Nanobody substitutions against endoribonuclease YbeY

A glutamate on a β-strand, with hydrophobic side chains nearby, marked the site studied on bacterial endoribonuclease YbeY. The binder was a nanobody, numbered sequentially along its chain. Every structure here was computed, and all statements about binding were inferred from those models, without measurement.

Target sequence: MPKVQIRNLQRKMVDTEFLGKVASMVLNDNLASRKKKEISIALVDIKRMARLNEKFRRVKEPTDVLAFPLGGEFISTENLLGEVVVSVDKAEEQARERGHSLESELALLTVHGVLHLLGYTDEDEDKRKIMQDKEEKILHFFRIELSSERREINEREKE

Starting nanobody: QVQLVESGGGLVQPGGSLRLSCAASGFSLDYHNSYWVRQAPGKGPEWLSHMSAITFWTKYTDSVKGRFTISRDNAKNTLYLQMNSLKPDDTAVYYCVARSGMSGGKEYWGQGTQVTVSS

This is the structural model for those sequences.
């Protein structure tokens, strides 16, 4: 079974056990073999997100989720697929804009980050649709439905 | 001056516990990969535990998993190793190591602290 480590590194209360189940479902649905692989997820505030983005990506602005797919340069990381960082502050902001709960937004961002660790991208419309379909499948399993209107509005703001 | 200083070693009976501390000065442990390494007499170094610079993901070698816990207090700029259920085979010099996040950053080593587990 894949291992998921989740750490809440910010003050807002978050159900990390639930998010761990979400991440595990993504891994179980998408791994061709159930190797002894691990992922790590950290829930952070906007300040830590901005520092991580600057330090490791050389981008000064915070974002909602970062995925660090890992090539294991050190023996202790040989089974680590990668690391995901989620900004709870950004998730809360986006949940309000999209009209669903913080927990639903955190689940979406978790799925998104883990899919990136698995090699999925959203760089073009076809790839984005594949990712979105997988996100919806996982979220539906947890009884989470996302508003199509809210996602469309968010995409326009990024343009 | 950049420095890592271990403390908390000593003599302990089998089954006992110790907590090692590693105080960093001259740099912040935040955003560094943190490690505990031990070297027993006549043996090569054994990398016991790792805490990730990014997510604080932790990993332990099988010989200490479930008995040892790595942790860090950023306010005190100190790394810890809680060691429980100690065995004579845990006798070694214990080193803390900090390595800057990505791209082959600087690696700092402490001087080590002796842990002896004996009746």
């Amino acid at each position: 079974m894949p291992k998921v480590q989740i750490r809440n590194l910010q003050r807002k209360m978050v159900d990390t056990e639930f998010l761990g189940k979400v991440a595990s479902m993504v891994l179980n649905d998408n791994l061709a073999s159930r190797k002894k692989k691990e992922i790590s997820i950290a829930l952070v505030d906007i300040k830590r997100m901005a520092r991580l983005n600057e330090k490791f990506r050389r981008v000064k602005e915070p974002t909602d989720v970062l995925a660090f797919p890992l090539g294991g340069e050190f023996i202790s990381t040989e089974n680590l697929l990668g690391e995901v960082v989620v900004s709870v502050d950004k998730a809360e902001e986006q949940a309000r804009e999209r009209g669903h709960s913080l927990e639903s937004e955190l689940a979406l961002l978790t799925v998104h980050g883990v899919l990136h660790l698995l090699g999925y991208t959203d760089e073009d419309e076809d790839k984005r649709k594949i990712m979105q379909d997988k996100e919806e499948k996982i979220l539906h399993f947890f009884r989470i439905e996302l508003s199509s209107e809210r996602r469309e509005i968010n995409e326009r703001e990024k343009e | 001056q950049v420095q890592l200083v271990e403390s908390g070693g000593g003599l302990v009976q089998p089954g006992g516990s110790l907590r090692l501390s590693c105080a960093a000065s001259g740099f912040s442990l935040d955003y560094h990969n943190s490690y505990w390494v031990r070297q027993a007499p006549g043996k090569g170094p054994e990398w016991l535990s790792h805490m990730s610079a990014i997510t604080f993901w932790t990993k332990y070698t099988d010989s200490v998993k479930g008995r040892f816990t790595i942790s860090r207090d950023n306010a005190k700029n100190t790394l810890y190793l809680q060691m429980n259920s100690l065995k004579p085979d845990d006798t070694a010099v214990y080193y803390c190591v900090a390595r800057s996040g990505m791209s082959g950053g600087k690696e700092y080593w402490g001087q080590g602290t002796q842990v002896t587990v004996s009746s």

In the starting model, binder S52 and T55 in CDR2 hydrogen-bonded to that glutamate, target E83. Binder I54 lay against target F56 and F68, while binder W57 covered target Q5, S40, T77 and L80. In CDR1, binder D30 formed a salt bridge with target R48 on a helix. Each variant was built on and compared with the template, meaning the best design up to that point. Substitutions always refer to the binder.

In terms of predicted binding, I54V in CDR2 was an improvement over the starting design. Isoleucine had touched target F56, F68 and E83; valine, one carbon smaller, kept both rings and met target L52 in place of E83. The pose shifted, and binder D30 moved its salt bridge from target R48 to K55. The shorter side chain may have let the loop settle more comfortably against the hydrophobic patch. This variant became the template.

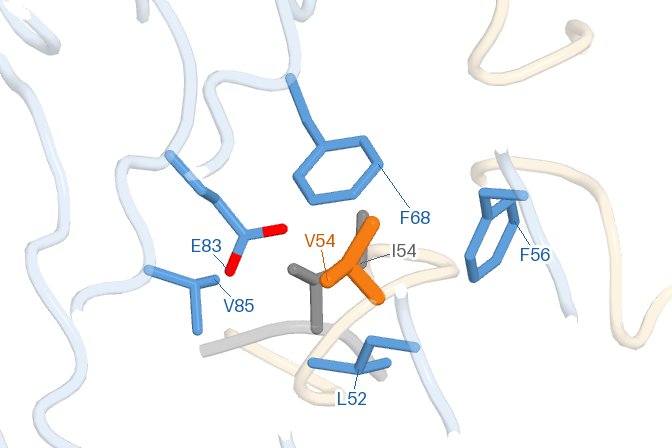
I54V beside target L52, F56, F68, E83 and V85, with the old side chain gray, the new one orange and target residues blue. Throughout, dashed lines are the polar contacts of just the one model drawn; the text counts only contacts that most of the models share.

With S52Y in the sequence, computed affinity was about unchanged. Serine had hydrogen-bonded to target E83, whereas the tyrosine ring spread over target S40, L70, G82 and E83. The pose moved, and binder A53 and V54 lost contact with target F56. The broader coverage and these losses may have cancelled. The template stayed as it was.

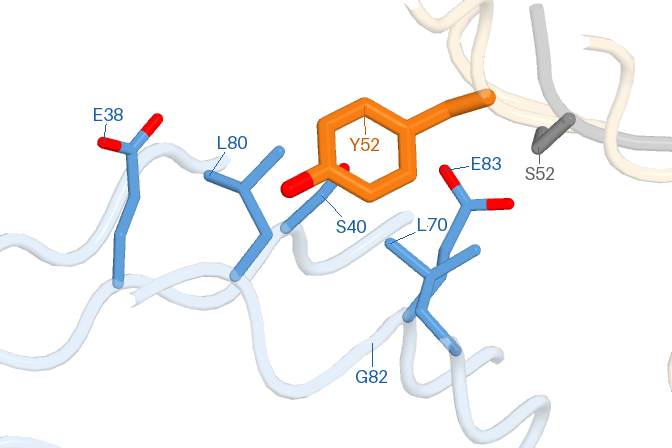
S52Y with target E38, S40, L70, L80, G82 and E83.

On the prediction, Y31R in CDR1 made little difference to binding. Tyrosine had rested against target K55. Arginine kept that contact and added a hydrogen bond to the K55 backbone, but brought its positive charge near target R58, which could have offset the new bond. It was not carried forward.

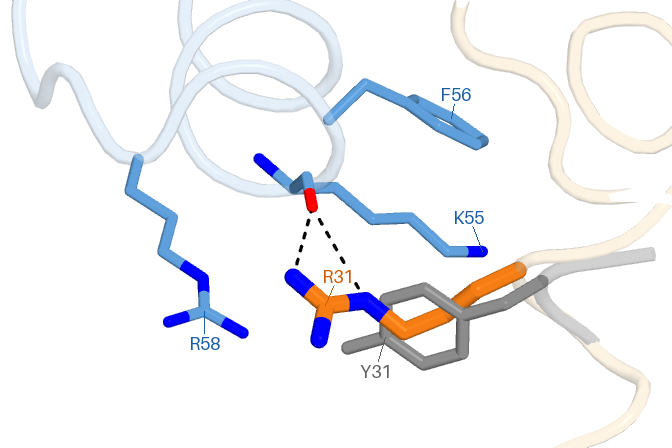
Y31R with target K55, F56 and R58.

Y31T left predicted affinity for the target much as it was. Threonine leaned on target K55 just as tyrosine had, suggesting that in this pose the contact did not require a ring. The template kept Y31.

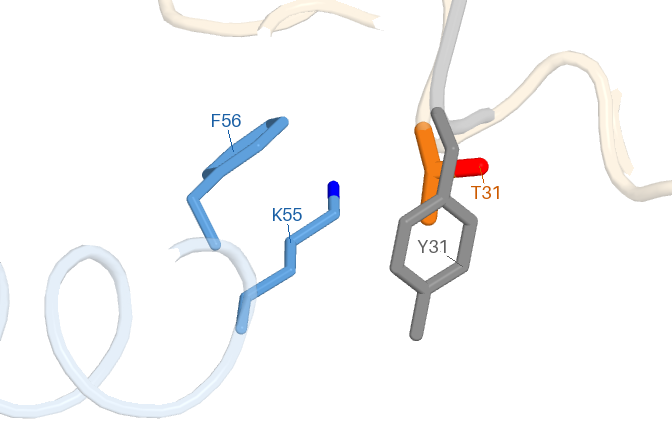
Y31T with target K55 and F56.

Y31F/Y35M/H50R/T55S was predicted to be a far poorer binder than the template. The pose shifted. In CDR1, phenylalanine extended position 31 from target K55 to R51 and L52, while methionine at 35 only grazed target I75, where tyrosine had made firm contact. In CDR2, position 50 left target L70 for L80 and a salt bridge with E78, and serine at 55 kept hydrogen bonds to target R7 and E83. Binder D30 lost its bonds to target K55 and paired with R51. No single substitution could be blamed, and the set was dropped.

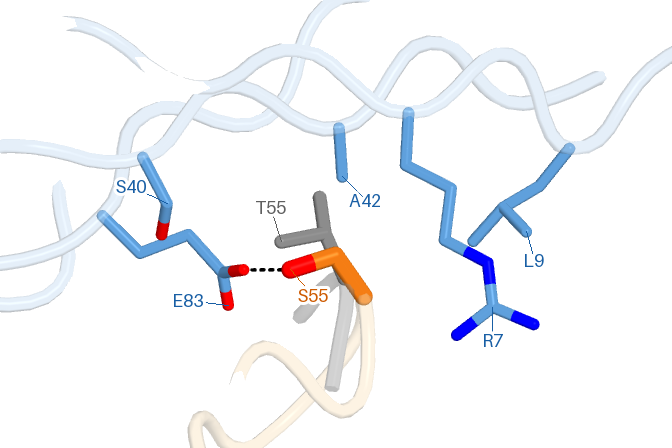
T55S with target R7, L9, S40, A42 and E83, the old binder laid onto the new pose.

For modelled binding, D30M was a large step backward. Aspartate had held target K55 through a salt bridge and a backbone hydrogen bond. With methionine, the complex could not be placed reliably, so no new contacts could be read. Losing the charge pair may have contributed, though that remained a guess. D30 was retained.

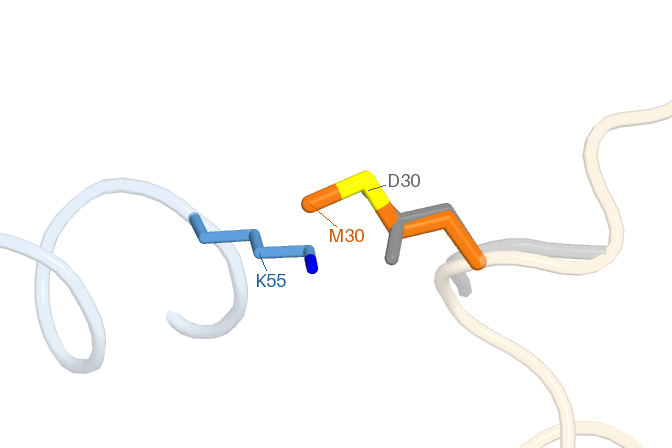
D30M near target K55, the variant laid onto the earlier design's pose.

Once S52Y/T55S/W57I/E107I was in the sequence, predicted affinity was higher. Tyrosine at 52 again gave up the serine's hydrogen bond and covered target S40, L70, G82 and E83. Tryptophan at 57 had occupied that same surface, and its isoleucine replacement touched only target Q5. Since S52Y alone had been neutral, one reading was that removing the tryptophan made room for the tyrosine, although no variant isolated that pairing. Serine at 55 kept backbone hydrogen bonds to target R7 and E83, and its hydroxyl bonded to S40 and E83. In CDR3, isoleucine at 107 kept the glutamate's contact with target F74 but lost I75.

The pose shifted as well. Binder Y31 gained target L52 and F56, while binder D30 lost both bonds to target K55, so that salt bridge appeared dispensable in this arrangement. All four substitutions entered the template.

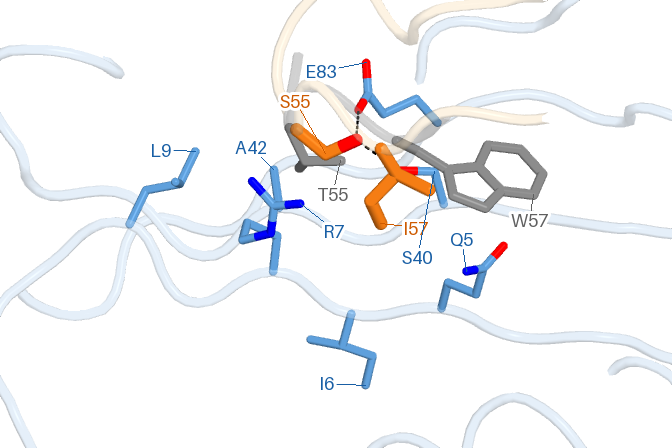
W57I and T55S with target Q5, I6, R7, L9, S40, A42 and E83, the old binder laid onto the new pose.

By the prediction, Y31L/Y35F/Y52M/A53V made binding much weaker. Leucine at 31 kept target K55 but lost L52 and F56, and phenylalanine at 35 found no stable partner where tyrosine had met target I75. Methionine at 52 reached target L80 but gave up L70 and G82. Valine at 53, like alanine, only brushed target E83. Thinner hydrophobic coverage was a plausible cause, though it could not be traced to one position. The template was unchanged.

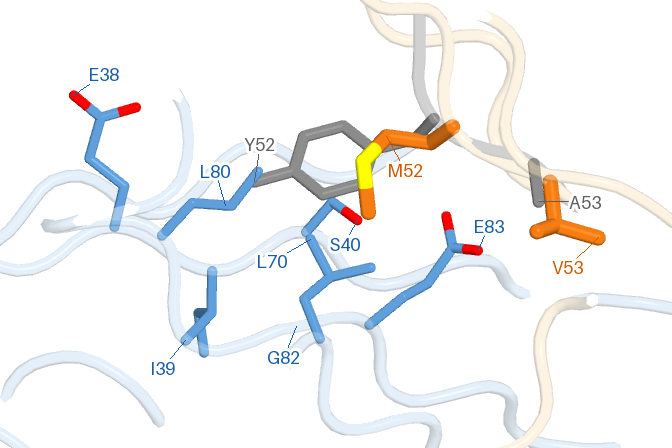
Y52M and A53V with target E38, I39, S40, L70, L80, G82 and E83.

I57V sharply weakened computed affinity for the target. Isoleucine had touched target Q5, and valine touched both Q5 and R7, while binder V54 lost contact with target E83. These modest changes did not explain so large a drop. I57 was kept.

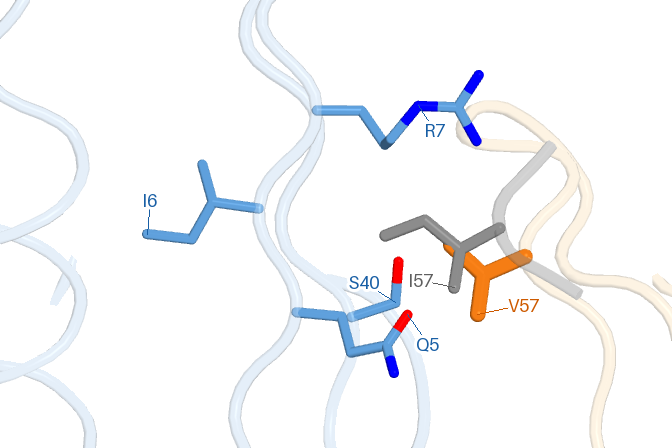
I57V with target Q5, I6, R7 and S40.

S55D gave what was likely a poorer binder than the template, according to the model. Aspartate formed a salt bridge with target R7 and touched L9, but the serine's hydrogen bonds to target R7, S40 and E83 disappeared. The pose moved, and binder V54 lost its backbone bond to target E83 too. A carboxylate cannot normally donate a hydrogen bond as a hydroxyl does, and would repel the glutamate, which probably outweighed the new charge pair. Serine stayed.

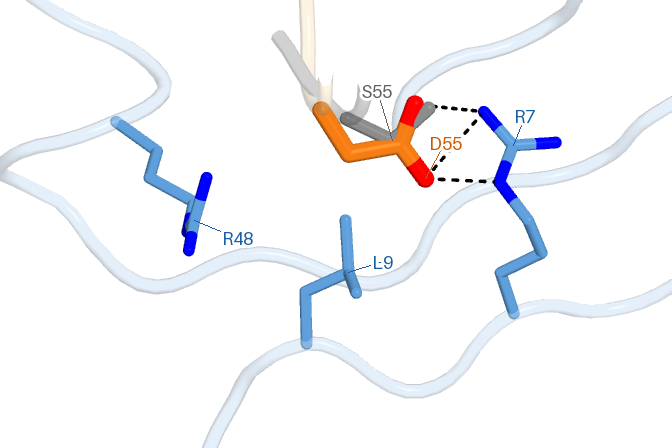
S55D with target R7, L9 and R48, the old binder laid onto the new pose.

In terms of expected binding, D30N/Y31K/Y52K/M102L fell far behind the template. The model gave no dependable placement, leaving only the old contacts to consider. Binder D30 had been marginal, but Y31 had covered target L52, K55 and F56, Y52 had covered the surface around target G82, and M102 in CDR3 had touched target F56. Exchanging both rings for flexible, charged lysines may have been costly, though the effects could not be separated. The variant was set aside.

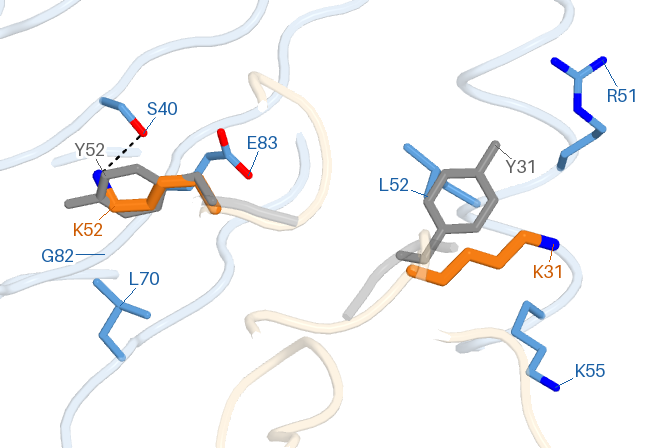
Y52K and Y31K with target S40, R51, L52, K55, L70, G82 and E83.

With D30P/Y31W/A53G/I57L in place, predicted affinity was much lower, and again no trustworthy pose emerged. Binder D30 and A53 had scarcely met the target, whereas Y31 had lain against the helix and I57 against target Q5. Proline restricts a backbone and glycine loosens it, so altered loop shapes were possible, but the cause was unresolved. None of these substitutions was kept.

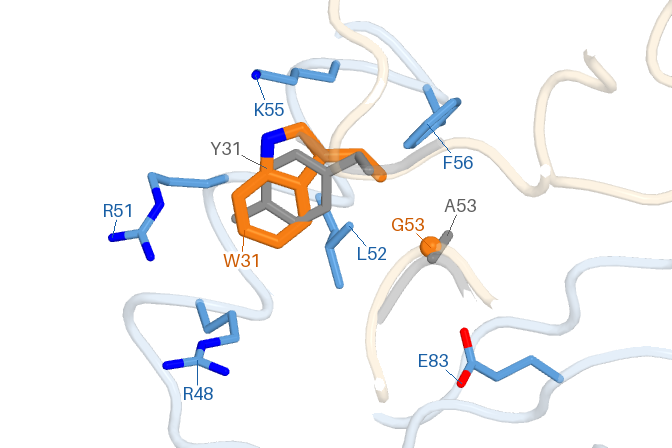
Y31W and A53G with target R48, R51, L52, K55, F56 and E83.

On the prediction, F56Y in CDR2 made binding no different. The binder's phenylalanine had only skimmed target R7 and R48, and the added hydroxyl hydrogen-bonded to R48. A bond at the edge of an interface competes with water, which may be why it brought no clear benefit. The template kept its phenylalanine.

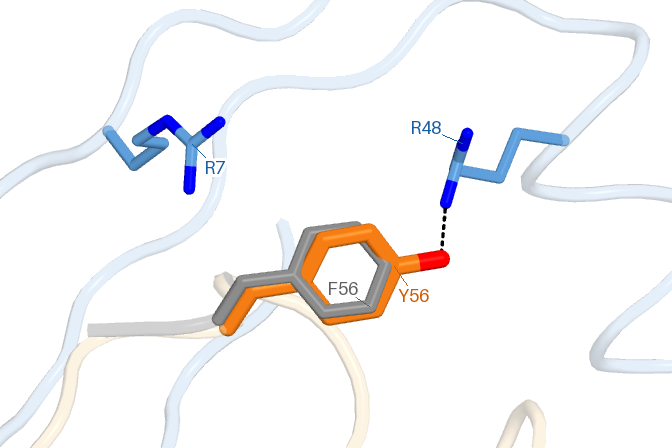
Binder F56Y with target R7 and R48.

Y52W left modelled affinity roughly where it was. Tryptophan covered target S40, L70, G82 and E83, as tyrosine had, and extended to I39 and L80. Elsewhere, binder K59 lost its hydrogen bond to target Q5 and binder V97 lost target F74. The surface seemed to accept either ring without rewarding the larger one. Y52 remained.

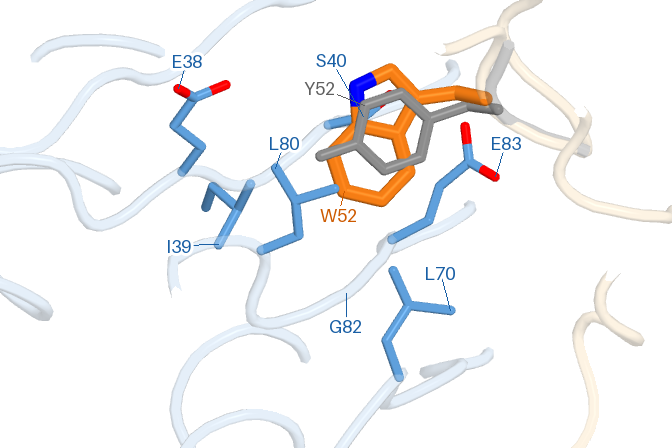
Y52W with target E38, I39, S40, L70, L80, G82 and E83.

Y31R, made on the current template, was predicted to be a far poorer binder. Arginine formed a salt bridge with target E54 and a hydrogen bond to the backbone of target R51, but it sat near the positive charge of R51 and abandoned the tyrosine's contacts with target L52, K55 and F56. The same substitution had been neutral when Y31 touched only K55. The ring had probably become more valuable once it reached the hydrophobic patch, and it was retained.

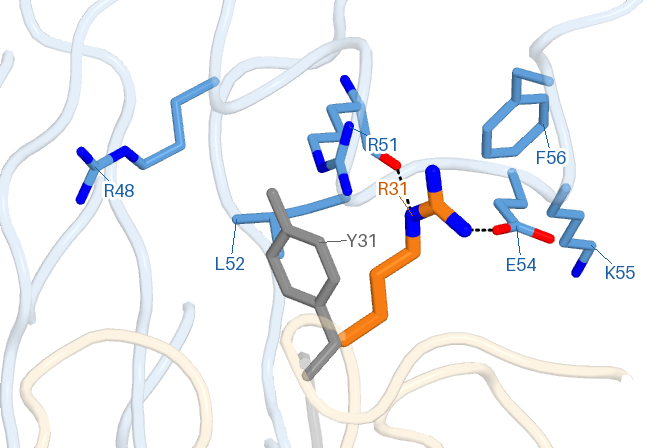
Y31R with target R48, R51, L52, E54, K55 and F56.

For predicted binding, A53F in CDR2 was a large improvement over the template. Alanine had made only glancing contact with target E83, whereas phenylalanine nestled against target L52, F56 and F68. Binder Y35 also gained target T77, and binder V97 lost F74. The ring most likely filled hydrophobic space that a methyl group could not reach. This variant became the template.

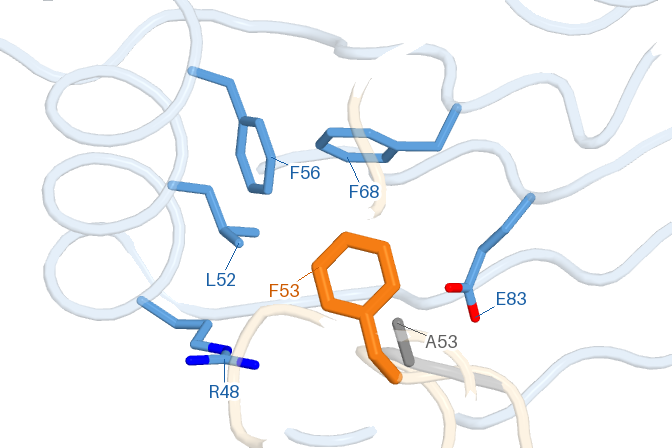
A53F with target R48, L52, F56, F68 and E83.

Once G101L was introduced in CDR3, computed affinity was far lower. Glycine had hardly touched target F56 and F68, and leucine pressed against both. However, binder Y35 lost target T77, Y52 lost G82, and K59 lost L80. With binder F53 already against those rings, leucine may have crowded the interface, or the loop may have needed glycine's flexibility. G101 was kept.

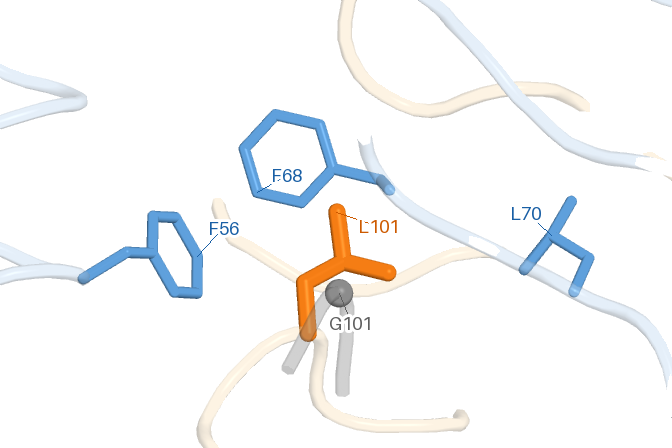
G101L with target F56, F68 and L70.

The best design overall carried S52Y/A53F/I54V/T55S/W57I/E107I. It was predicted to bind far better than the starting nanobody, and its interface was modelled with confidence.

Final nanobody: QVQLVESGGGLVQPGGSLRLSCAASGFSLDYHNSYWVRQAPGKGPEWLSHMYFVSFITKYTDSVKGRFTISRDNAKNTLYLQMNSLKPDDTAVYYCVARSGMSGGKIYWGQGTQVTVSS

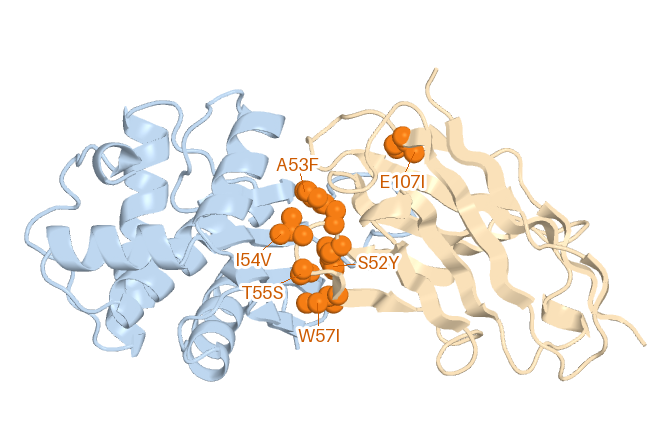
The whole final complex, with the target pale blue, the binder pale orange and side chains that differ from the start as orange spheres.

The predictions favored an interface carried mainly by CDR2. The hydrophobic patch of target L52, F56 and F68 was best served by phenylalanine at binder position 53, with a compact valine at 54 beside it and tyrosine at 31 against the helix. Target S40 and E83 suited a small, neutral hydrogen-bond donor at binder position 55, supported by backbone bonds to target R7 and E83. The surface around target L70 and G82 accepted tyrosine or tryptophan at binder position 52, in a design with isoleucine at 57. Binder W47, R99 and I107 lay against target F74, though their individual contributions were not tested.

The models disfavored aspartate at binder position 55, valine at 57, leucine at 101, methionine at 30 in the earlier pose, and arginine at 31 once the tyrosine there had reached the patch. New salt bridges and peripheral hydrogen bonds did not by themselves improve predicted binding. The clearest computed gain came from filling the hydrophobic patch with a ring while keeping the hydrogen bonds to target E83.